Engineer: The target is a YCII-related domain-containing protein from Alphaproteobacteria: MKKELPMIFVCPSEYLKEITADALDAHRSWLRAAVSSADVISAGRRDPATGGVIVLRAADAASAHRFLEGDPFTSGGFARYDCIGYNPTMGDLQG

The starting nanobody is: EVQLVESGGGLVQAGGSLRLSCVASGITISSNLMAWYRQPPGNERDWVATIFKESTYYADSVKGRFTVSRDNAKNTLYLQMNSLEPEDTATYYCWDGTNHIWGQGTLVTVSS

Modelled complex:
Amino acid sequence: MKKELPMIFVCPSEYLKEITADALDAHRSWLRAAVSSADVISAGRRDPATGGVIVLRAADAASAHRFLEGDPFTSGGFARYDCIGYNPTMGDLQG
Amino acid sequence: EVQLVESGGGLVQAGGSLRLSCVASGITISSNLMAWYRQPPGNERDWVATIFKESTYYADSVKGRFTVSRDNAKNTLYLQMNSLEPEDTATYYCWDGTNHIWGQGTLVTVSS
């Protein structure tokens, strides 16, 4: 088996409905856990703030979407993510 | 010591019900982001349900059949599983996302 580094997925979201205070709190708590476990490399609001971006490591697109299912924004119907995967061969995120 | 200990797994026929428990010690879980995950044999760990404060969230595959709840007096997280299907066969894990702690898992086997 080849040594396999996880791919990086850039996952922009679009808000589907008004973000409630409770949903935002749940999302941030989940996100803090994901950052602490190093599943999420970076996250933030889009500019303009029509959604967010989560940058995460995963083996493939199915795994990235599976991971994002645990986000209260996804499961609560507040946001929908797309995921764009790439193999980081250059730059600060290559490994 | 901080621990999460799951129990309640076992063998059940399709259509049946089980209730899983996750007893927390060393922490109070009442305000924590808590979740259930499951790992089917030979597969990756999948998210099942989350509870945070008064809000609950469910994977589409379990919506309407599973209910997550917590009893703050007993410091315990529950997963009520109804209308079980063979595809629900997995090791079920309790997760404290606030403290980044996993339980040891409890095996649920659903026979047809």

Where does it sit?

Analyst: On a mostly helical surface. Numbering runs sequentially along each chain, without an antibody scheme. Binder L33, F52, W95 and H100 cover the target stretch from D25 to S36, while binder W47 and Y57 cover the stretch from E69 to G76. Salt bridges link binder K53 to target D25, and binder E44 and D46 to target R66. All structures and outcomes here are computed, and none is confirmed by experiment.

Engineer: What does F52I do, in CDR2?

Analyst: It is expected to hurt badly. F52 rests against target D25, A26 and S29, but with isoleucine the nanobody has no reliable placement. Being hydrophobic is apparently not enough here.

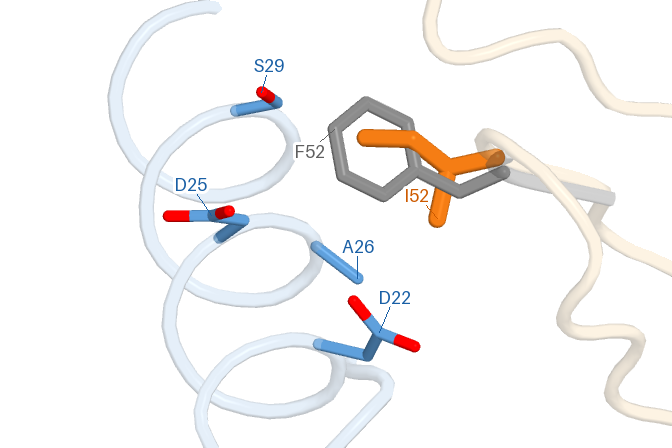
F52I near target D22, D25, A26 and S29, with the old side chain gray, the new one orange and target residues blue. Throughout, dashed lines are the polar contacts of just the one model drawn; the text goes by what most predictions agree on, which may be fewer bonds.

Engineer: And F52Q?

Analyst: The modelled interface deteriorates sharply, leaving the binding mode uncertain. Glutamine offers hydrogen bonds, but probably cannot replace a flat ring lying against the helix.

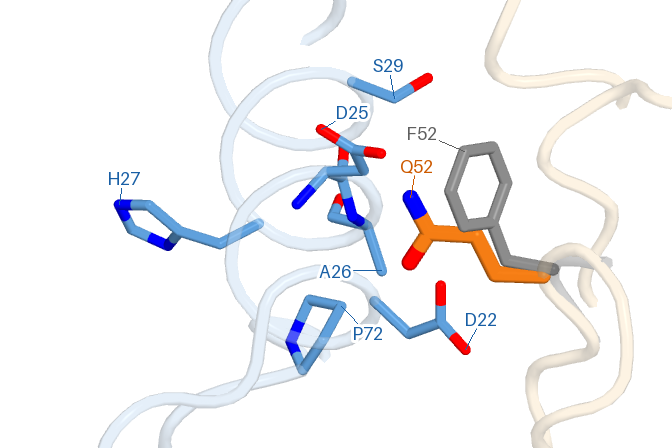
F52Q overlaid on the earlier pose, near target D25, A26 and S29.

Engineer: What about L33I/Y57D?

Analyst: The pair comes out far behind in the prediction, with no dependable pose. In the incumbent, CDR1's L33 touches target A26, S29 and W30, and CDR2's Y57 covers target P72, S75 and G76. Either altered branching at 33 or a small acid at 57 could be responsible.

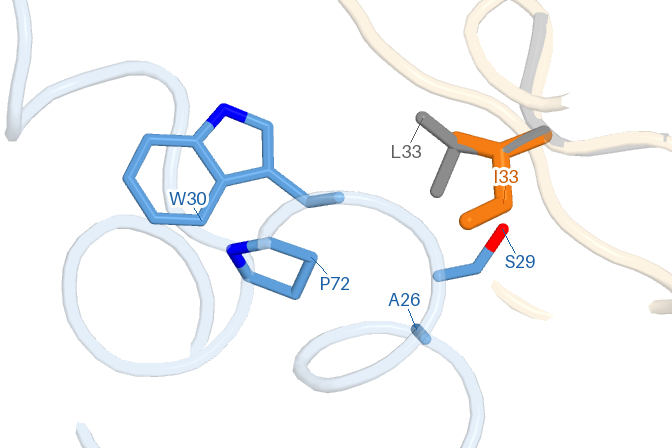
L33I overlaid on the earlier pose, near target A26, S29 and W30.

Engineer: How does Y58H fare?

Analyst: Predicted binding is essentially unchanged. Neither side chain at this CDR2 position keeps in contact with the target, so the incumbent stays.

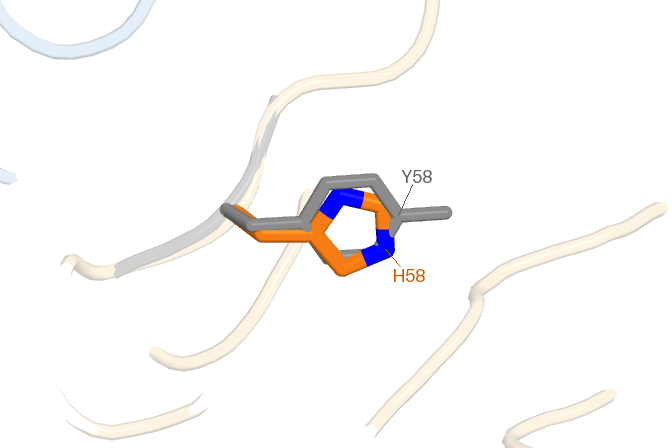
Y58H, with no target residue close enough to draw.

Engineer: And F52P?

Analyst: It is predicted to diminish binding greatly, and the complex becomes ill-defined. Proline removes the aromatic surface facing target A26 and may also distort CDR2.

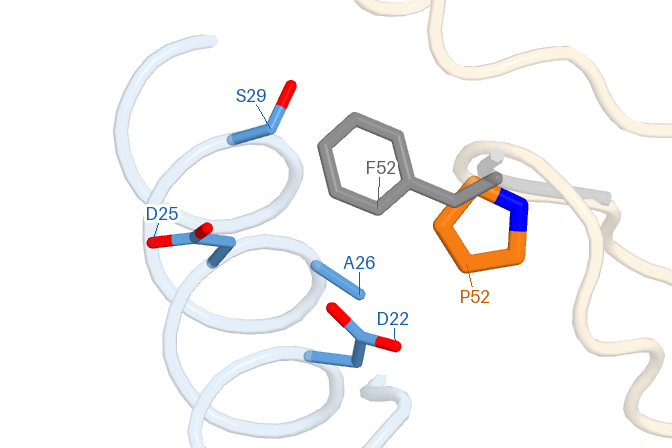
F52P overlaid on the earlier pose, near target D25, A26 and S29.

Engineer: What happens with T50N, also in CDR2?

Analyst: The prediction comes out about level. Threonine only grazes target G70, whereas asparagine hydrogen-bonds to its backbone. Binder L33 picks up target P72 and binder F52 reaches target D22, but binder Y57 loses P72. The changes may cancel, and the mutation is not kept.

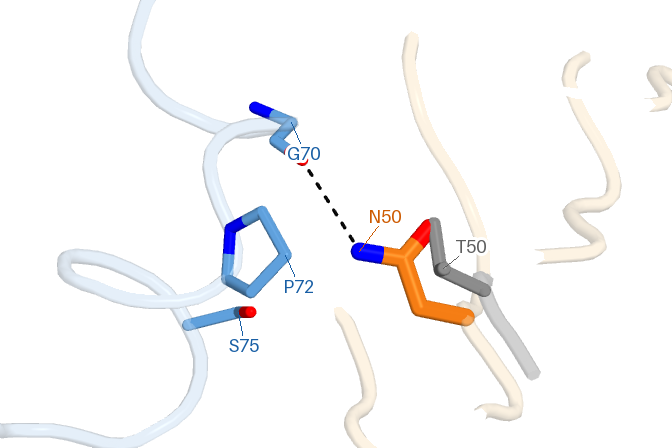
T50N near target G70, P72 and S75.

Engineer: How about L33I/Y57R?

Analyst: That variant is predicted to bind far more weakly, without a settled orientation. Arginine is long but may be a poor substitute for a ring over target P72 and G76. The change at 33 again prevents assigning blame.

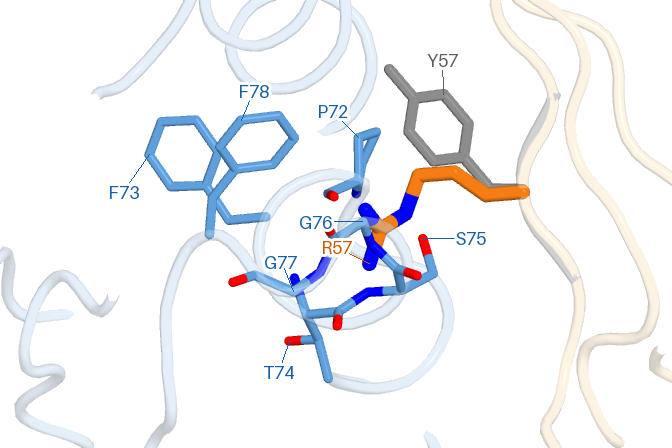
Y57R overlaid on the earlier pose, near target P72, S75 and G76.

Engineer: And L33V/Y57Q?

Analyst: It is expected to hurt severely, and no trustworthy pose emerges. Valine may fall short of target W30, and glutamine gives up the ring over target P72, but their effects cannot be separated.

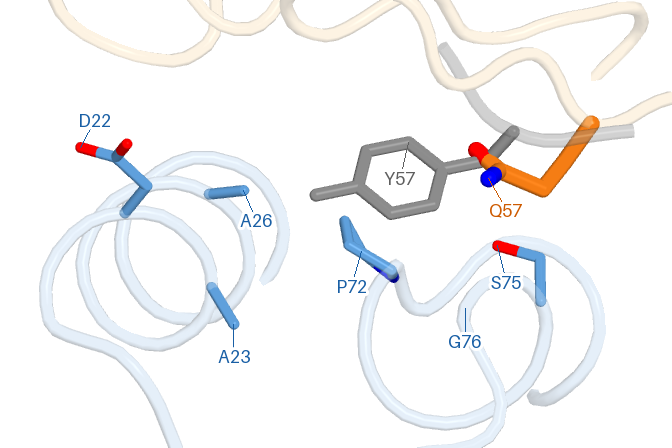
Y57Q near target P72, S75 and G76.

Engineer: What does H100E do, in CDR3?

Analyst: The modelled interface improves, making this the incumbent. Histidine lies against target A33 and S36 and hydrogen-bonds to S36. Glutamate keeps the A33 contact and the hydrogen bond, with less packing against S36. A carboxylate suits a serine hydroxyl, but the contacts alone do not explain the gain.

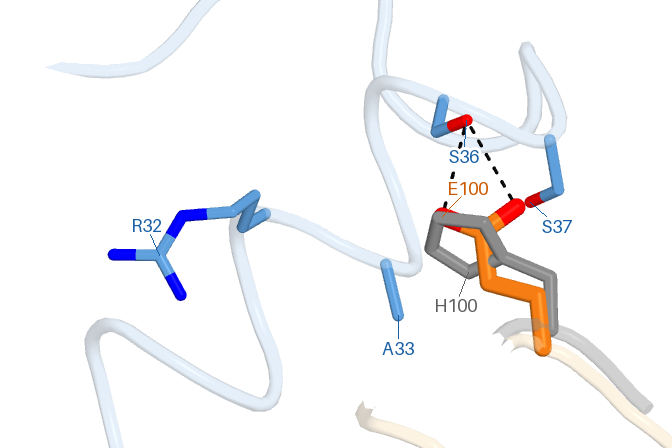
H100E near target R32, A33, S36 and S37.

Engineer: With E100 in place, what about Y57V?

Analyst: It falls far behind in the prediction and has no clear docking position. This trial isolates position 57, suggesting that a short side chain cannot span target P72, S75 and G76 as tyrosine does.

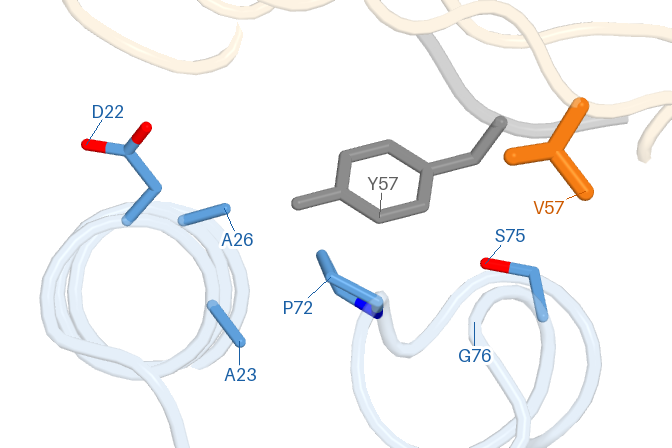
Y57V near target P72, S75 and G76.

Engineer: And K53W, in CDR2?

Analyst: The modelled interface deteriorates drastically, and the pose becomes unreliable. Tryptophan cannot form lysine's salt bridge with target D25. Lost charge, added bulk or both may matter beside this acidic patch.

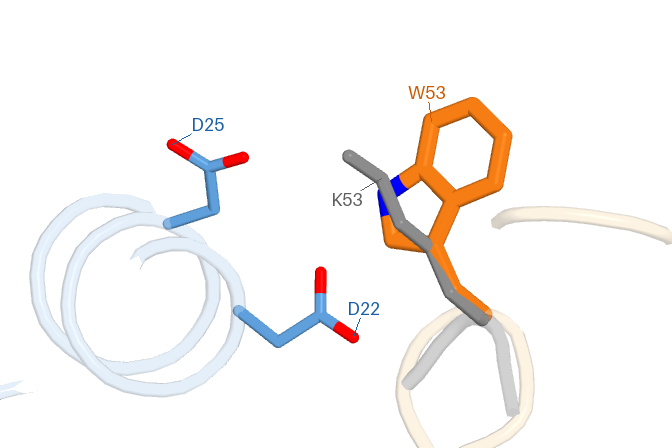
K53W overlaid on the earlier pose, near target D22 and D25.

Engineer: How does Y57A do?

Analyst: It is predicted to bind much more weakly, with no convincing arrangement of the complex. A methyl group presumably leaves target P72 and its neighbours uncovered.

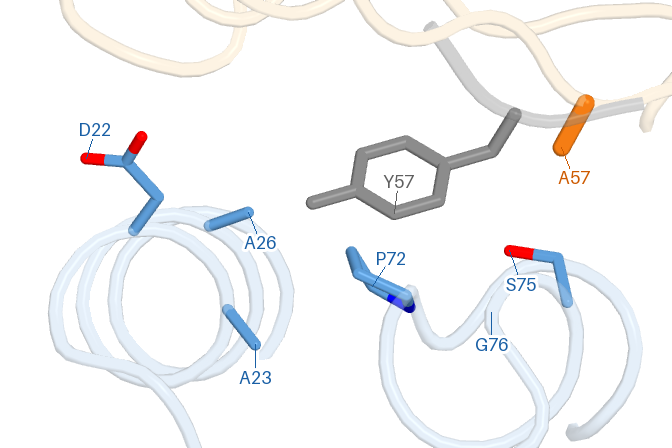
Y57A near target P72, S75 and G76.

Engineer: And Y57W?

Analyst: It is predicted to boost binding and joins E100 in the incumbent. Tryptophan retains target P72, S75 and G76 and adds A26 and the loop residue F78, while binder F52 gains target D22. The broader ring seems to bridge both stretches of the site, fitting closely where proline and glycine offer a low, open surface.

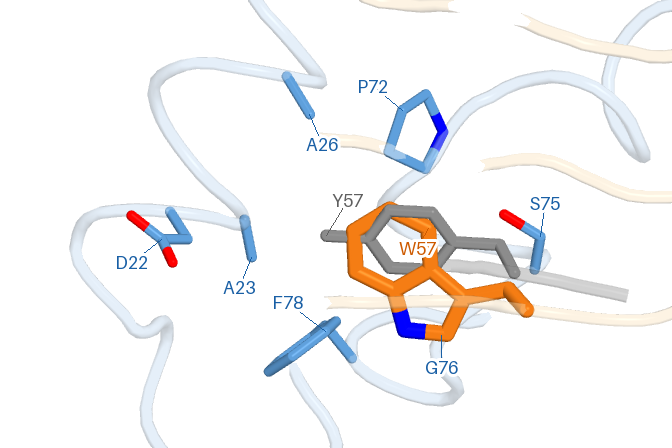
Y57W near target A26, P72, S75, G76 and F78.

Engineer: What about F52W/T98N?

Analyst: Together they are expected to hurt greatly. W52 keeps target D22, D25 and A26 and adds a hydrogen bond to the D22 backbone. In CDR3, however, T98's hydrogen bond to target S29 gives way to a faint contact from asparagine. Binder L33 gains target P72, but binder K53 loses its D25 salt bridge and binder W57 loses target A26. Crowding at 52 or the missing bond at 98 could each contribute.

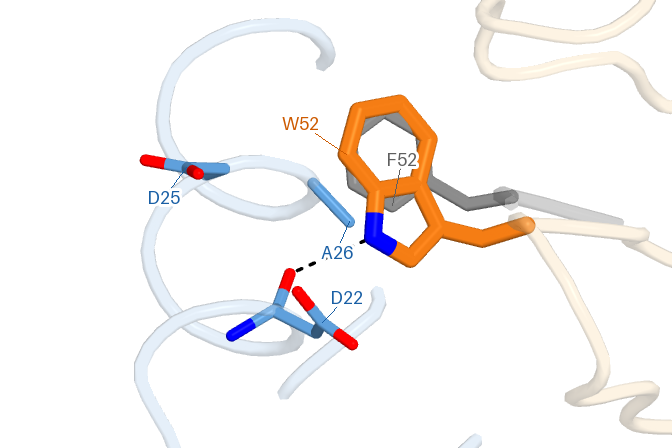
F52W near target D22, D25 and A26.

Engineer: And F52Y/E100N?

Analyst: This pair comes out ahead in the prediction and becomes the incumbent, retaining W57. Y52 touches target D22, D25 and A26, as phenylalanine does. In the previous incumbent, E100 simply rests against target A33. N100 keeps that contact and hydrogen-bonds to the A33 backbone, S36 and S37, helped by an amide that both donates and accepts. Binder K53 loses its bridge to target D25. The new bonds are a plausible source of the gain, but neither mutation is isolated.

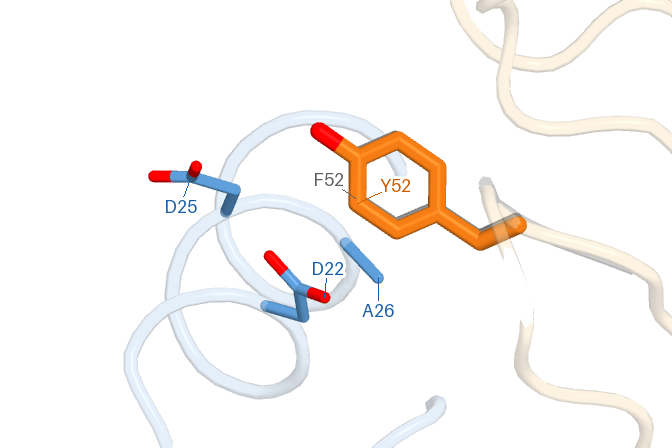
F52Y near target D22, D25 and A26.

Engineer: What does N100M do?

Analyst: It is predicted to diminish binding, so N100 stays. Methionine lies against target A33 and S36 but makes none of asparagine's hydrogen bonds. Binder K53 regains target D25, apparently without compensating. This serine-rich spot seems to prefer a polar partner.

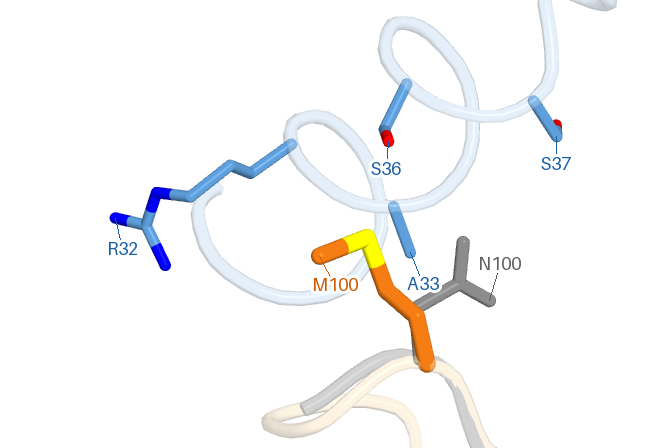
N100M near target A33, S36 and S37.

Engineer: Which design is best overall?

Analyst: The one carrying F52Y/Y57W/H100N, which is predicted to bind far more tightly than the start, with a confidently modelled interface: EVQLVESGGGLVQAGGSLRLSCVASGITISSNLMAWYRQPPGNERDWVATIYKESTWYADSVKGRFTVSRDNAKNTLYLQMNSLEPEDTATYYCWDGTNNIWGQGTLVTVSS

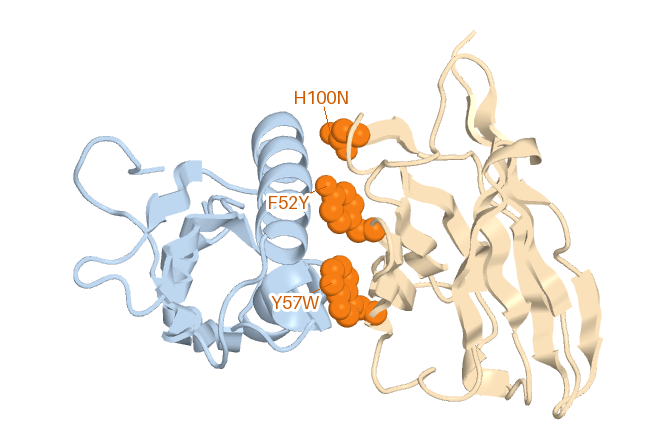
The whole final complex, with the target pale blue, the binder pale orange and side chains that differ from the start as orange spheres.

Engineer: What does this target want from a binder?

Analyst: The predictions favor two aromatic anchors in CDR2: phenylalanine or tyrosine at 52, against target D22, D25 and A26, and tryptophan at 57, spanning target A26, P72, S75 and G76. They favor a polar side chain at 100, with asparagine bonding to target A33, S36 and S37, and lysine at 53, which pairs with target D22 in the final model.

Binder L33 and W95 against target W30, binder W47 over target G70, the binder G97 backbone bond to target S29, and binder E44 and D46 at target R66 complete the interface, though none is tested alone. The predictions argue against non-aromatic replacements at 52 or 57, tryptophan at 53 and methionine at 100.